Engineer: The target is a regulatory protein from Actinomycetes.

Target sequence: MTTPGDDEIVTWWGLVIEGYLATQDRLMGEIAERFGLAPAPFDILLRLVRTPGHRMPMTRLATEAALSSGGFTKVADRLVAAGLITRQPSPDDRRVTFACLTEHGREVAEKARQACAEILRRRVLEPLGPEASQALADAMRTLREVNGTS

Starting minibinder: STAELAAEFRKYFKPSPLRAYFDHFHFRVERGEATREDIRRFRDLFLRVAAWVIDDLADEEERNLRKAVEIANEIVDRLLG

Structure prediction before any mutation:
Amino acid sequence: MTTPGDDEIVTWWGLVIEGYLATQDRLMGEIAERFGLAPAPFDILLRLVRTPGHRMPMTRLATEAALSSGGFTKVADRLVAAGLITRQPSPDDRRVTFACLTEHGREVAEKARQACAEILRRRVLEPLGPEASQALADAMRTLREVNGTS
Amino acid sequence: STAELAAEFRKYFKPSPLRAYFDHFHFRVERGEATREDIRRFRDLFLRVAAWVIDDLADEEERNLRKAVEIANEIVDRLLG
Repeated sequence: MTTPGDDEIVTWWGLVIEGYLATQDRLMGEIAERFGLAPAPFDILLRLVRTPGHRMPMTRLATEAALSSGGFTKVADRLVAAGLITRQPSPDDRRVTFACLTEHGREVAEKARQACAEILRRRVLEPLGPEASQALADAMRTLREVNGTS
Repeated sequence: STAELAAEFRKYFKPSPLRAYFDHFHFRVERGEATREDIRRFRDLFLRVAAWVIDDLADEEERNLRKAVEIANEIVDRLLG
């Protein structure tokens, strides 16, 4: 393997960006078609269903979903109106509000999680194969750790 | 010029995967490496991803993304003639 030139290494990064966005576009389209969920509501439901107790402090959830406070409030209001989450004060600290899945929210989130796995098997695992898929995941983990915020 | 428009675009659009896509696209344009098909493909994907996120944004962020989309479209229109 030869060392890539400056233009070549920039092109490699462009392919990472384009590959990610094209894949994300297909995923978001299929989730929207099956569940009527936009990306942020979908991400929030996924995070909640994967959290023990199916609840999380609102501020932590906004941070993990990479949403501004205003953007998160707008999405949370829509999820409440849809009957998928509730807001509940923490019994330990009344200044803390939890976002909690309802029973219906849990059912939707479980199905969306399964659908997400199905879609990623078709759109990522099948085209790349298991070895390349694992290598991609490992590479992205390394880049997140080397370049990510603490 | 597209360079001036790109600088204006960046005022309205914080670092993100979608902004990175714009930056990479414009880099190729400046080098004369973007075909007409590449330019149309950029517009189509950029607009689809922008549409997925716009309703989830706070009002100020939504306004900024809409302005960034206008600038990106103007760049594309100049490139396609």

Analyst: All structures and binding outcomes here are computed predictions rather than measurements.

Engineer: What happens with histidine in place of the binder's Asp56?

Analyst: Asp56 touches target Ala40 and Val75, hydrogen-bonds to Ala40's backbone and forms a salt bridge with Arg78. Predicted binding is reduced by the swap. Histidine lies against target Ala40 and Leu67, probably a poor exchange for the charge pair.

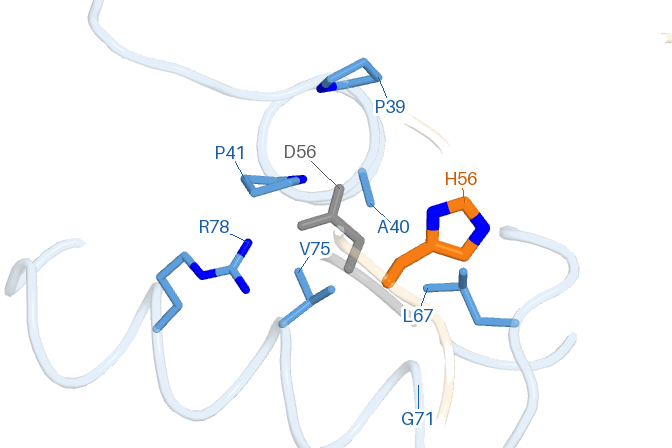
Histidine (orange) in place of binder Asp56 (gray), with target residues including Ala40, Leu67 and Arg78 in blue. Here and below, any dashes link polar atoms that lie close in one sampled model; the text counts only contacts that most of the models share.

Engineer: And methionine in place of Asp56, with glutamine in place of Leu57?

Analyst: Leu57's backbone hydrogen-bonds to target Lys74. Computed binding goes down. Glutamine keeps that bond, while methionine touches only target Ala40. Losing the salt bridge may matter again, but the swaps aren't separated.

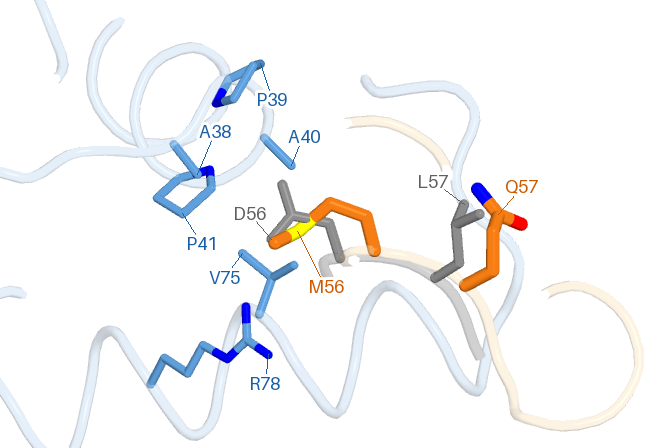
Methionine and glutamine in place of Asp56 and Leu57, near target Ala40, Val75 and Arg78.

Engineer: What about tyrosine in place of His24, with asparagine in place of Glu62?

Analyst: His24 rests on target Gly14, and Glu62 pairs with target Lys74. Predicted binding is improved, and both swaps carry forward. Tyrosine spans target Thr11, Gly14 and Glu18, while asparagine makes no lasting contact. The larger ring plausibly fills the space over glycine, though this candidate alone cannot assign credit.

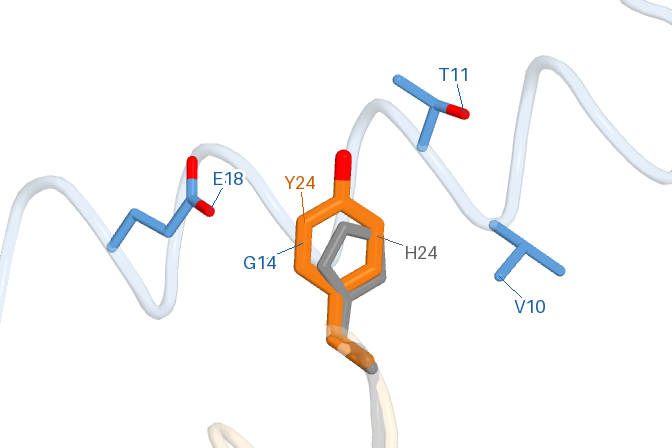
Tyrosine in place of His24, near target Thr11, Gly14 and Glu18.

Engineer: Phenylalanine in place of Ala20?

Analyst: Ala20 touches target Ile17. The swap is expected to hurt. Phenylalanine reaches no additional partner, so its bulk may simply crowd the site.

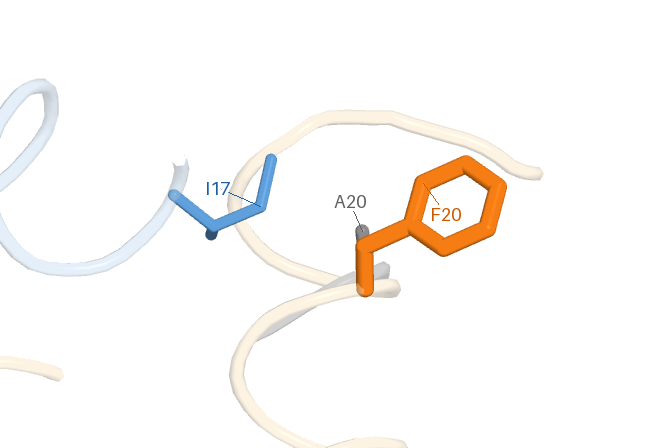
Phenylalanine in place of Ala20, beside target Ile17.

Engineer: How does arginine in place of Trp52 fare?

Analyst: Trp52 hydrogen-bonds to target Asp25 and covers Met28, Gly29, Ala32 and Pro39. This is a predicted gain, giving the best design so far. Arginine still lies along target Met28 and Pro39 and forms a salt bridge with Asp25, which apparently outweighs the lost packing.

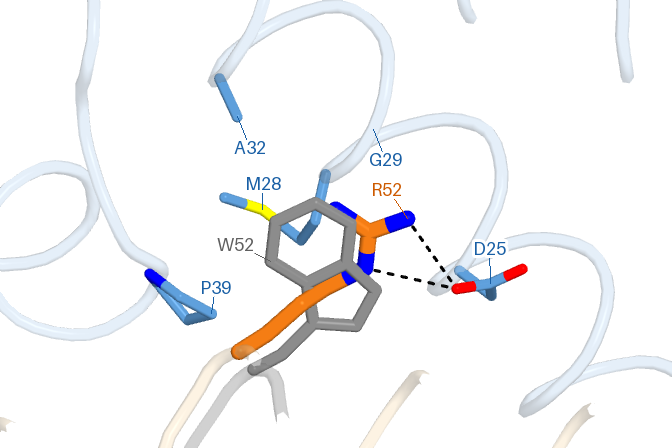
Arginine in place of Trp52, near target Asp25, Met28 and Pro39.

Engineer: Glutamine in place of Glu61, on the binder's fourth helix?

Analyst: Glu61 hydrogen-bonds to target Ser68. Computed binding goes down. Glutamine only grazes the serine, perhaps because a neutral amide accepts that bond less strongly than a carboxylate.

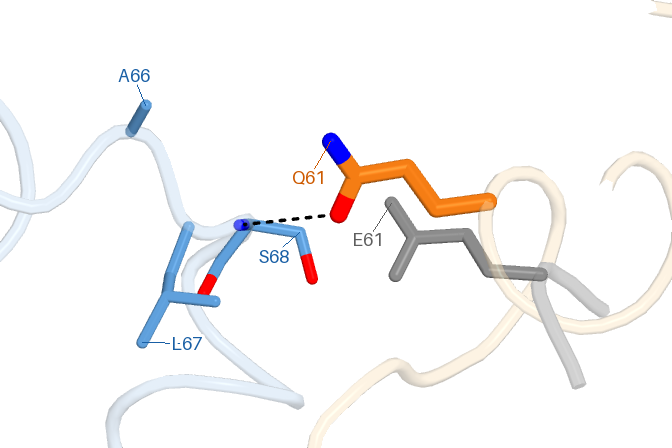
Glutamine in place of Glu61, near target Leu67 and Ser68.

Engineer: Suppose histidine returns in place of Tyr24, and glutamate in place of Asn62?

Analyst: Tyr24 covers target Thr11, Gly14 and Glu18, while Asn62 has no regular partner. The reversal is predicted to be damaging. Histidine meets target Val10, Gly14 and Ile17, and glutamate hardly reaches Lys74. Losing tyrosine's contacts is a plausible cause.

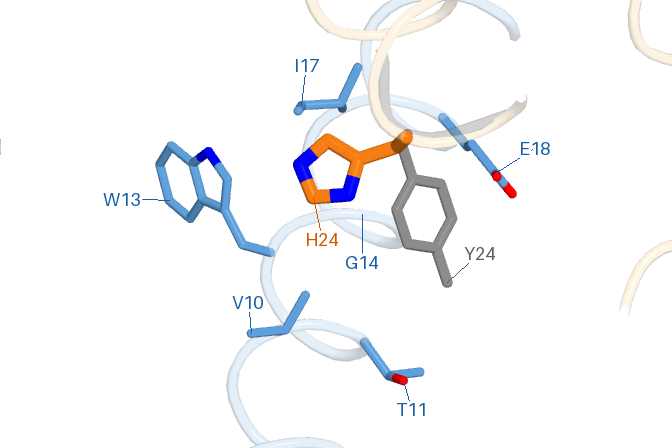
Histidine in place of Tyr24, near target Val10, Gly14 and Ile17.

Engineer: Asparagine in place of Arg52, plus methionine in place of Val53?

Analyst: Arg52 pairs with target Asp25 and touches Met28 and Pro39, and Val53 brushes that proline. The result is a large predicted loss. Asparagine retains only Pro39, and methionine finds no stable partner. The missing salt bridge is a likely cause, though either swap could contribute.

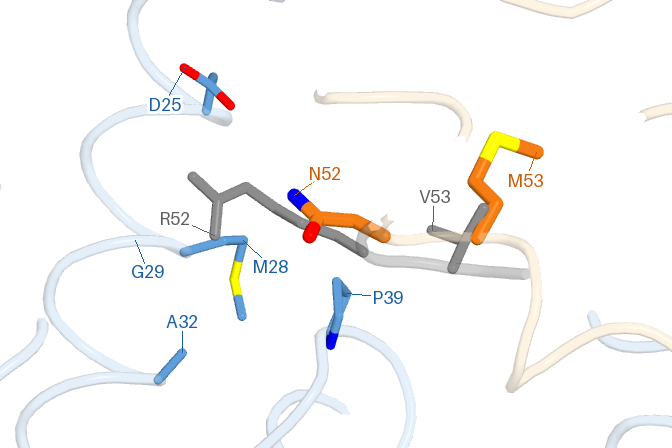
Asparagine and methionine in place of Arg52 and Val53, near target Asp25 and Pro39.

Engineer: What about arginine in place of Tyr24, the ring over target Thr11, Gly14 and Glu18?

Analyst: Predicted binding is reduced. Arginine keeps Gly14 and forms a salt bridge with Glu18, but loses Thr11, and neighboring binder residues lose packing too. A broad ring seems to suit this patch better than another charge.

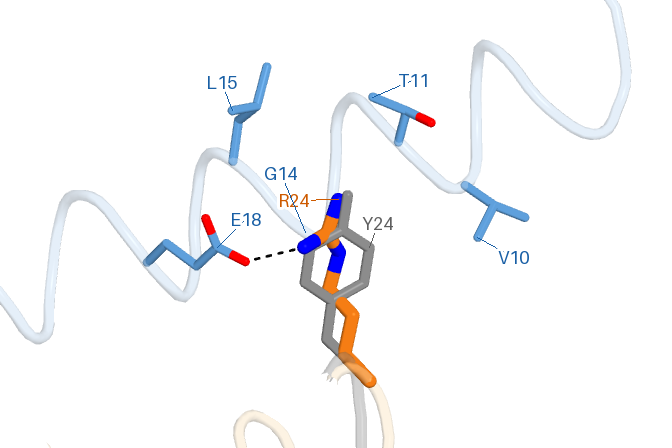
Arginine in place of Tyr24, near target Thr11, Gly14 and Glu18.

Engineer: Valine in place of Arg31?

Analyst: Arg31, on the binder's second helix, lies against target Asp7 in a salt bridge. The swap is expected to hurt. Valine makes no consistent contact, presumably being too short and lacking the charge.

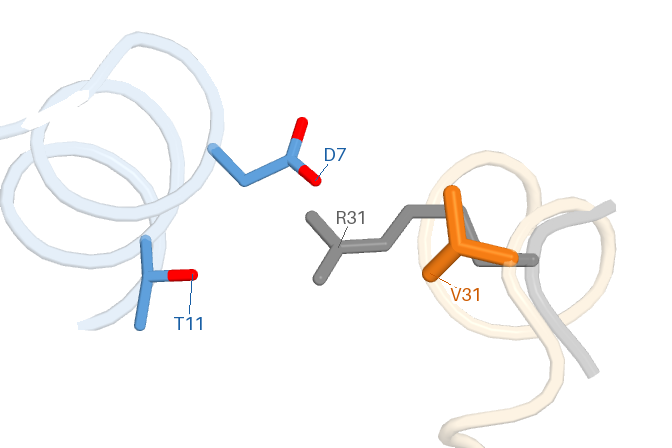
Valine in place of Arg31, near target Asp7 and Thr11.

Engineer: And isoleucine in place of Arg52, the partner of target Asp25, Met28 and Pro39?

Analyst: Computed binding goes down sharply. The binder cannot be placed reliably on the target, so there are no contacts to interpret, although isoleucine cannot form a salt bridge.

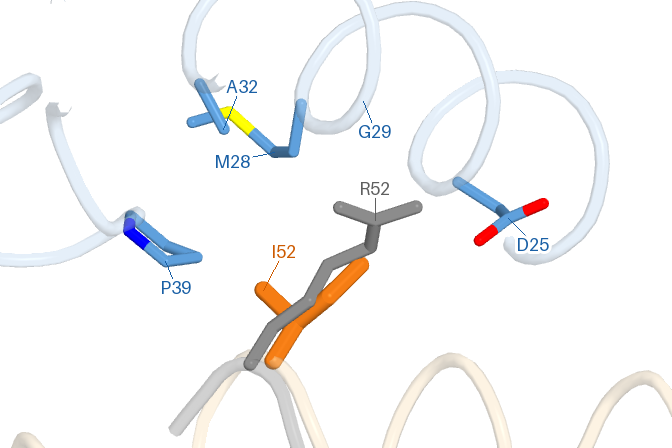
Isoleucine in place of Arg52, with target Asp25, Met28 and Pro39.

Engineer: Serine in place of Leu18?

Analyst: Leu18 only skims target Leu21. Predicted binding is essentially unchanged, and the swap isn't kept. Serine's contact is equally faint, suggesting a peripheral position.

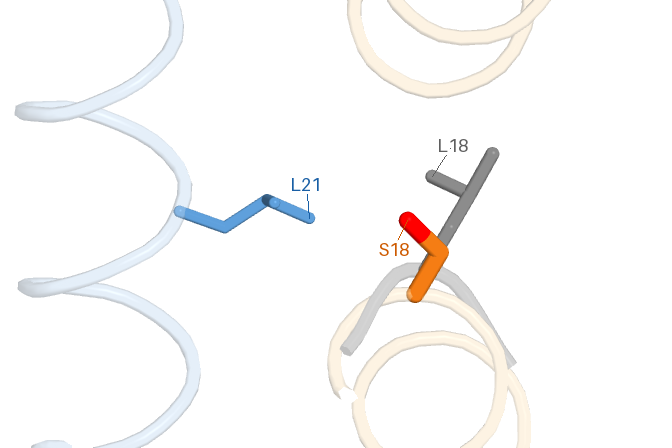
Serine in place of Leu18, near target Leu21.

Engineer: What does glutamate in place of Asp56 do?

Analyst: In the best design so far, Asp56 touches target Val75 and pairs with Arg78. The swap brings a predicted loss. Glutamate contacts target Ala38, Ala40, Pro41 and Val75 and hydrogen-bonds to Ala40's backbone, but misses Arg78. Its extra length probably misplaces the charge.

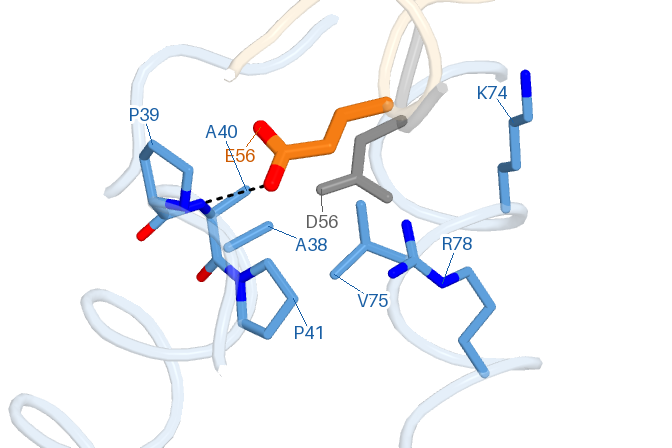
Glutamate in place of Asp56, near target Ala40, Val75 and Arg78.

Engineer: Methionine in place of Phe13?

Analyst: Phe13 sits in a binder loop without persistent target contact. The swap is predicted to be advantageous and carries forward. Methionine doesn't engage the target either, so the contacts leave this result unexplained.

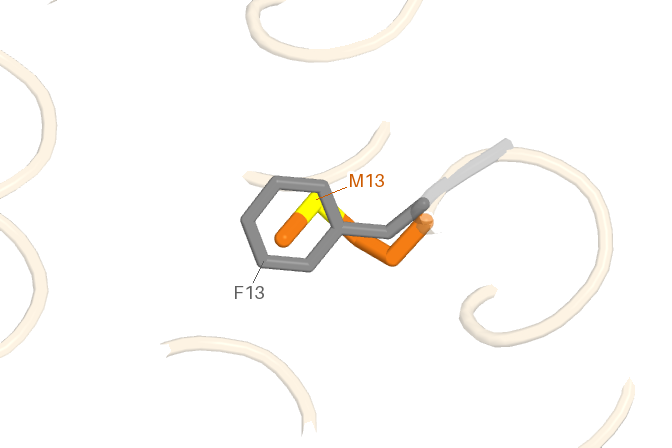
Methionine in place of Phe13, with no target residue close enough to draw.

Engineer: Glutamine in place of Glu33?

Analyst: This binder loop residue currently has no regular target partner. The swap is predicted to be tolerated, but isn't adopted. Glutamine just brushes target Asp7, so removing the negative charge seems to matter little.

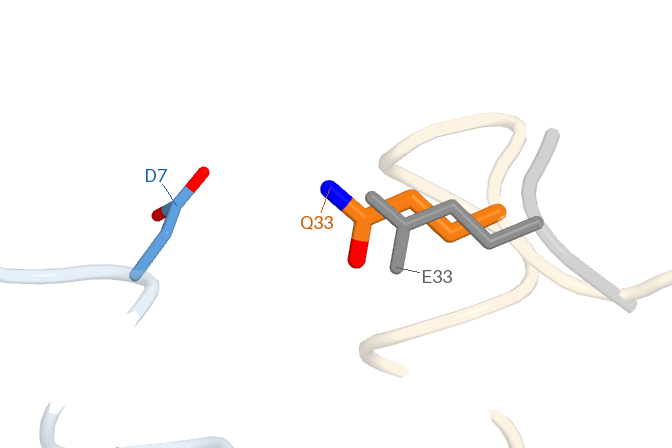
Glutamine in place of Glu33, near target Asp7.

Engineer: Valine in place of Ala72?

Analyst: Ala72, on the binder's fourth helix, lies outside the interface. Computed binding holds about level, and alanine stays. Valine also remains clear of the target, which probably explains the indifference.

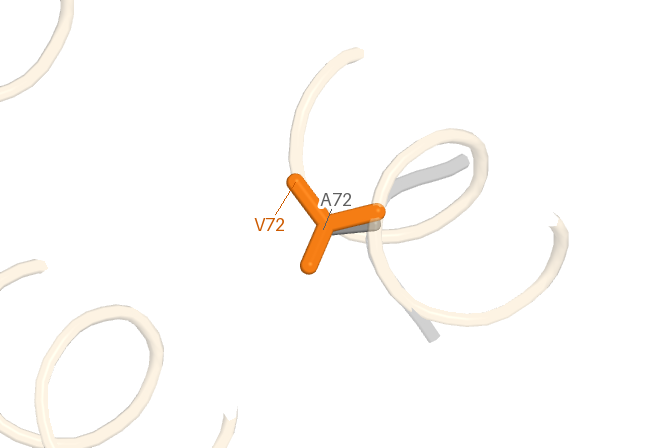
Valine in place of Ala72, with no target residue close enough to draw.

Engineer: With Met13 now in the binder, what about isoleucine in place of Arg52?

Analyst: Arg52 still meets target Asp25, Met28 and Pro39. Predicted binding is again greatly reduced. Here isoleucine keeps Met28 and Pro39 but not Asp25, suggesting that hydrophobic contact cannot replace a polar link to that aspartate.

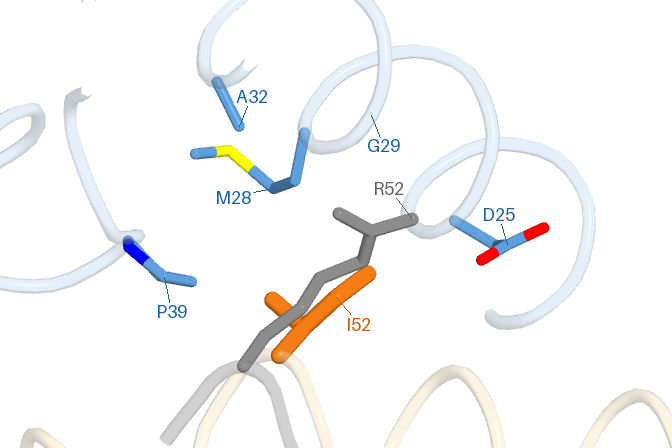
Isoleucine in place of Arg52, near target Asp25, Met28 and Pro39.

Engineer: Glutamine in place of Glu33, together with glutamate in place of Asn62?

Analyst: Neither old residue holds a target contact. Predicted binding is about unchanged, and neither swap is kept. Glutamine grazes target Asp7, and glutamate restores the salt bridge to Lys74. That bridge appears dispensable, pointing to position 24 as the main factor in the earlier paired swaps.

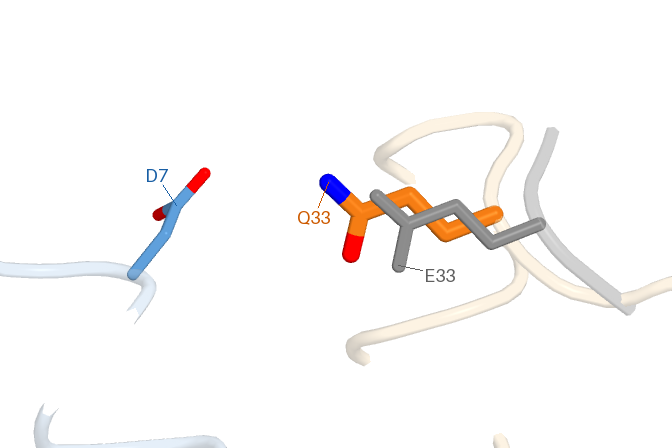
Glutamine in place of Glu33, beside target Asp7.

Engineer: Which candidate is best overall?

Analyst: The one carrying Met13, Tyr24, Arg52 and Asn62. Its predicted binding is greatly improved over the start, and its interface is modelled with confidence.

Final sequence: STAELAAEFRKYMKPSPLRAYFDYFHFRVERGEATREDIRRFRDLFLRVAARVIDDLADEENRNLRKAVEIANEIVDRLLG

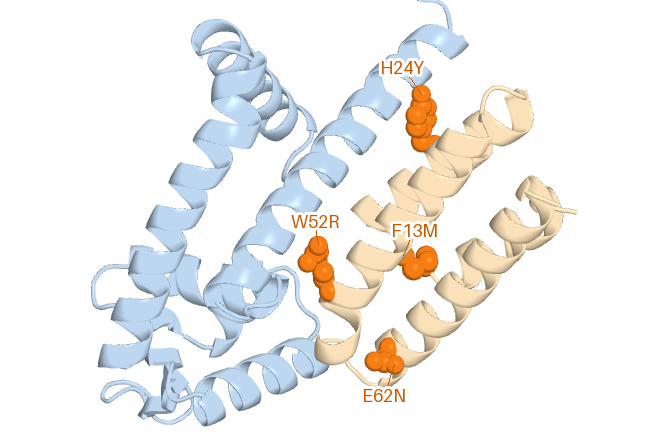
The final complex, with the target pale blue, the binder pale orange and side chains differing from the start as orange spheres.

Engineer: What does this target want from a binder?

Analyst: The predictions favor arginines facing the target's acidic residues: binder Arg31 at Asp7, Arg28 at Glu18, and Arg48 and Arg52 at Asp25. Among these charges they favor tyrosine at binder position 24, over target Gly14, and a small residue at 20. Binder Tyr21, Phe27, Leu45 and Val49 supply further packing, though no swap tests them. Elsewhere, acidic binder residues are preferred: Asp56 for target Arg78 and Glu61 for target Ser68.

The predictions argue against bulk at binder position 20, lengthening Asp56, or removing the charge at 31, 56 or 61. Above all, they disfavor a side chain at 52 that cannot bond to target Asp25.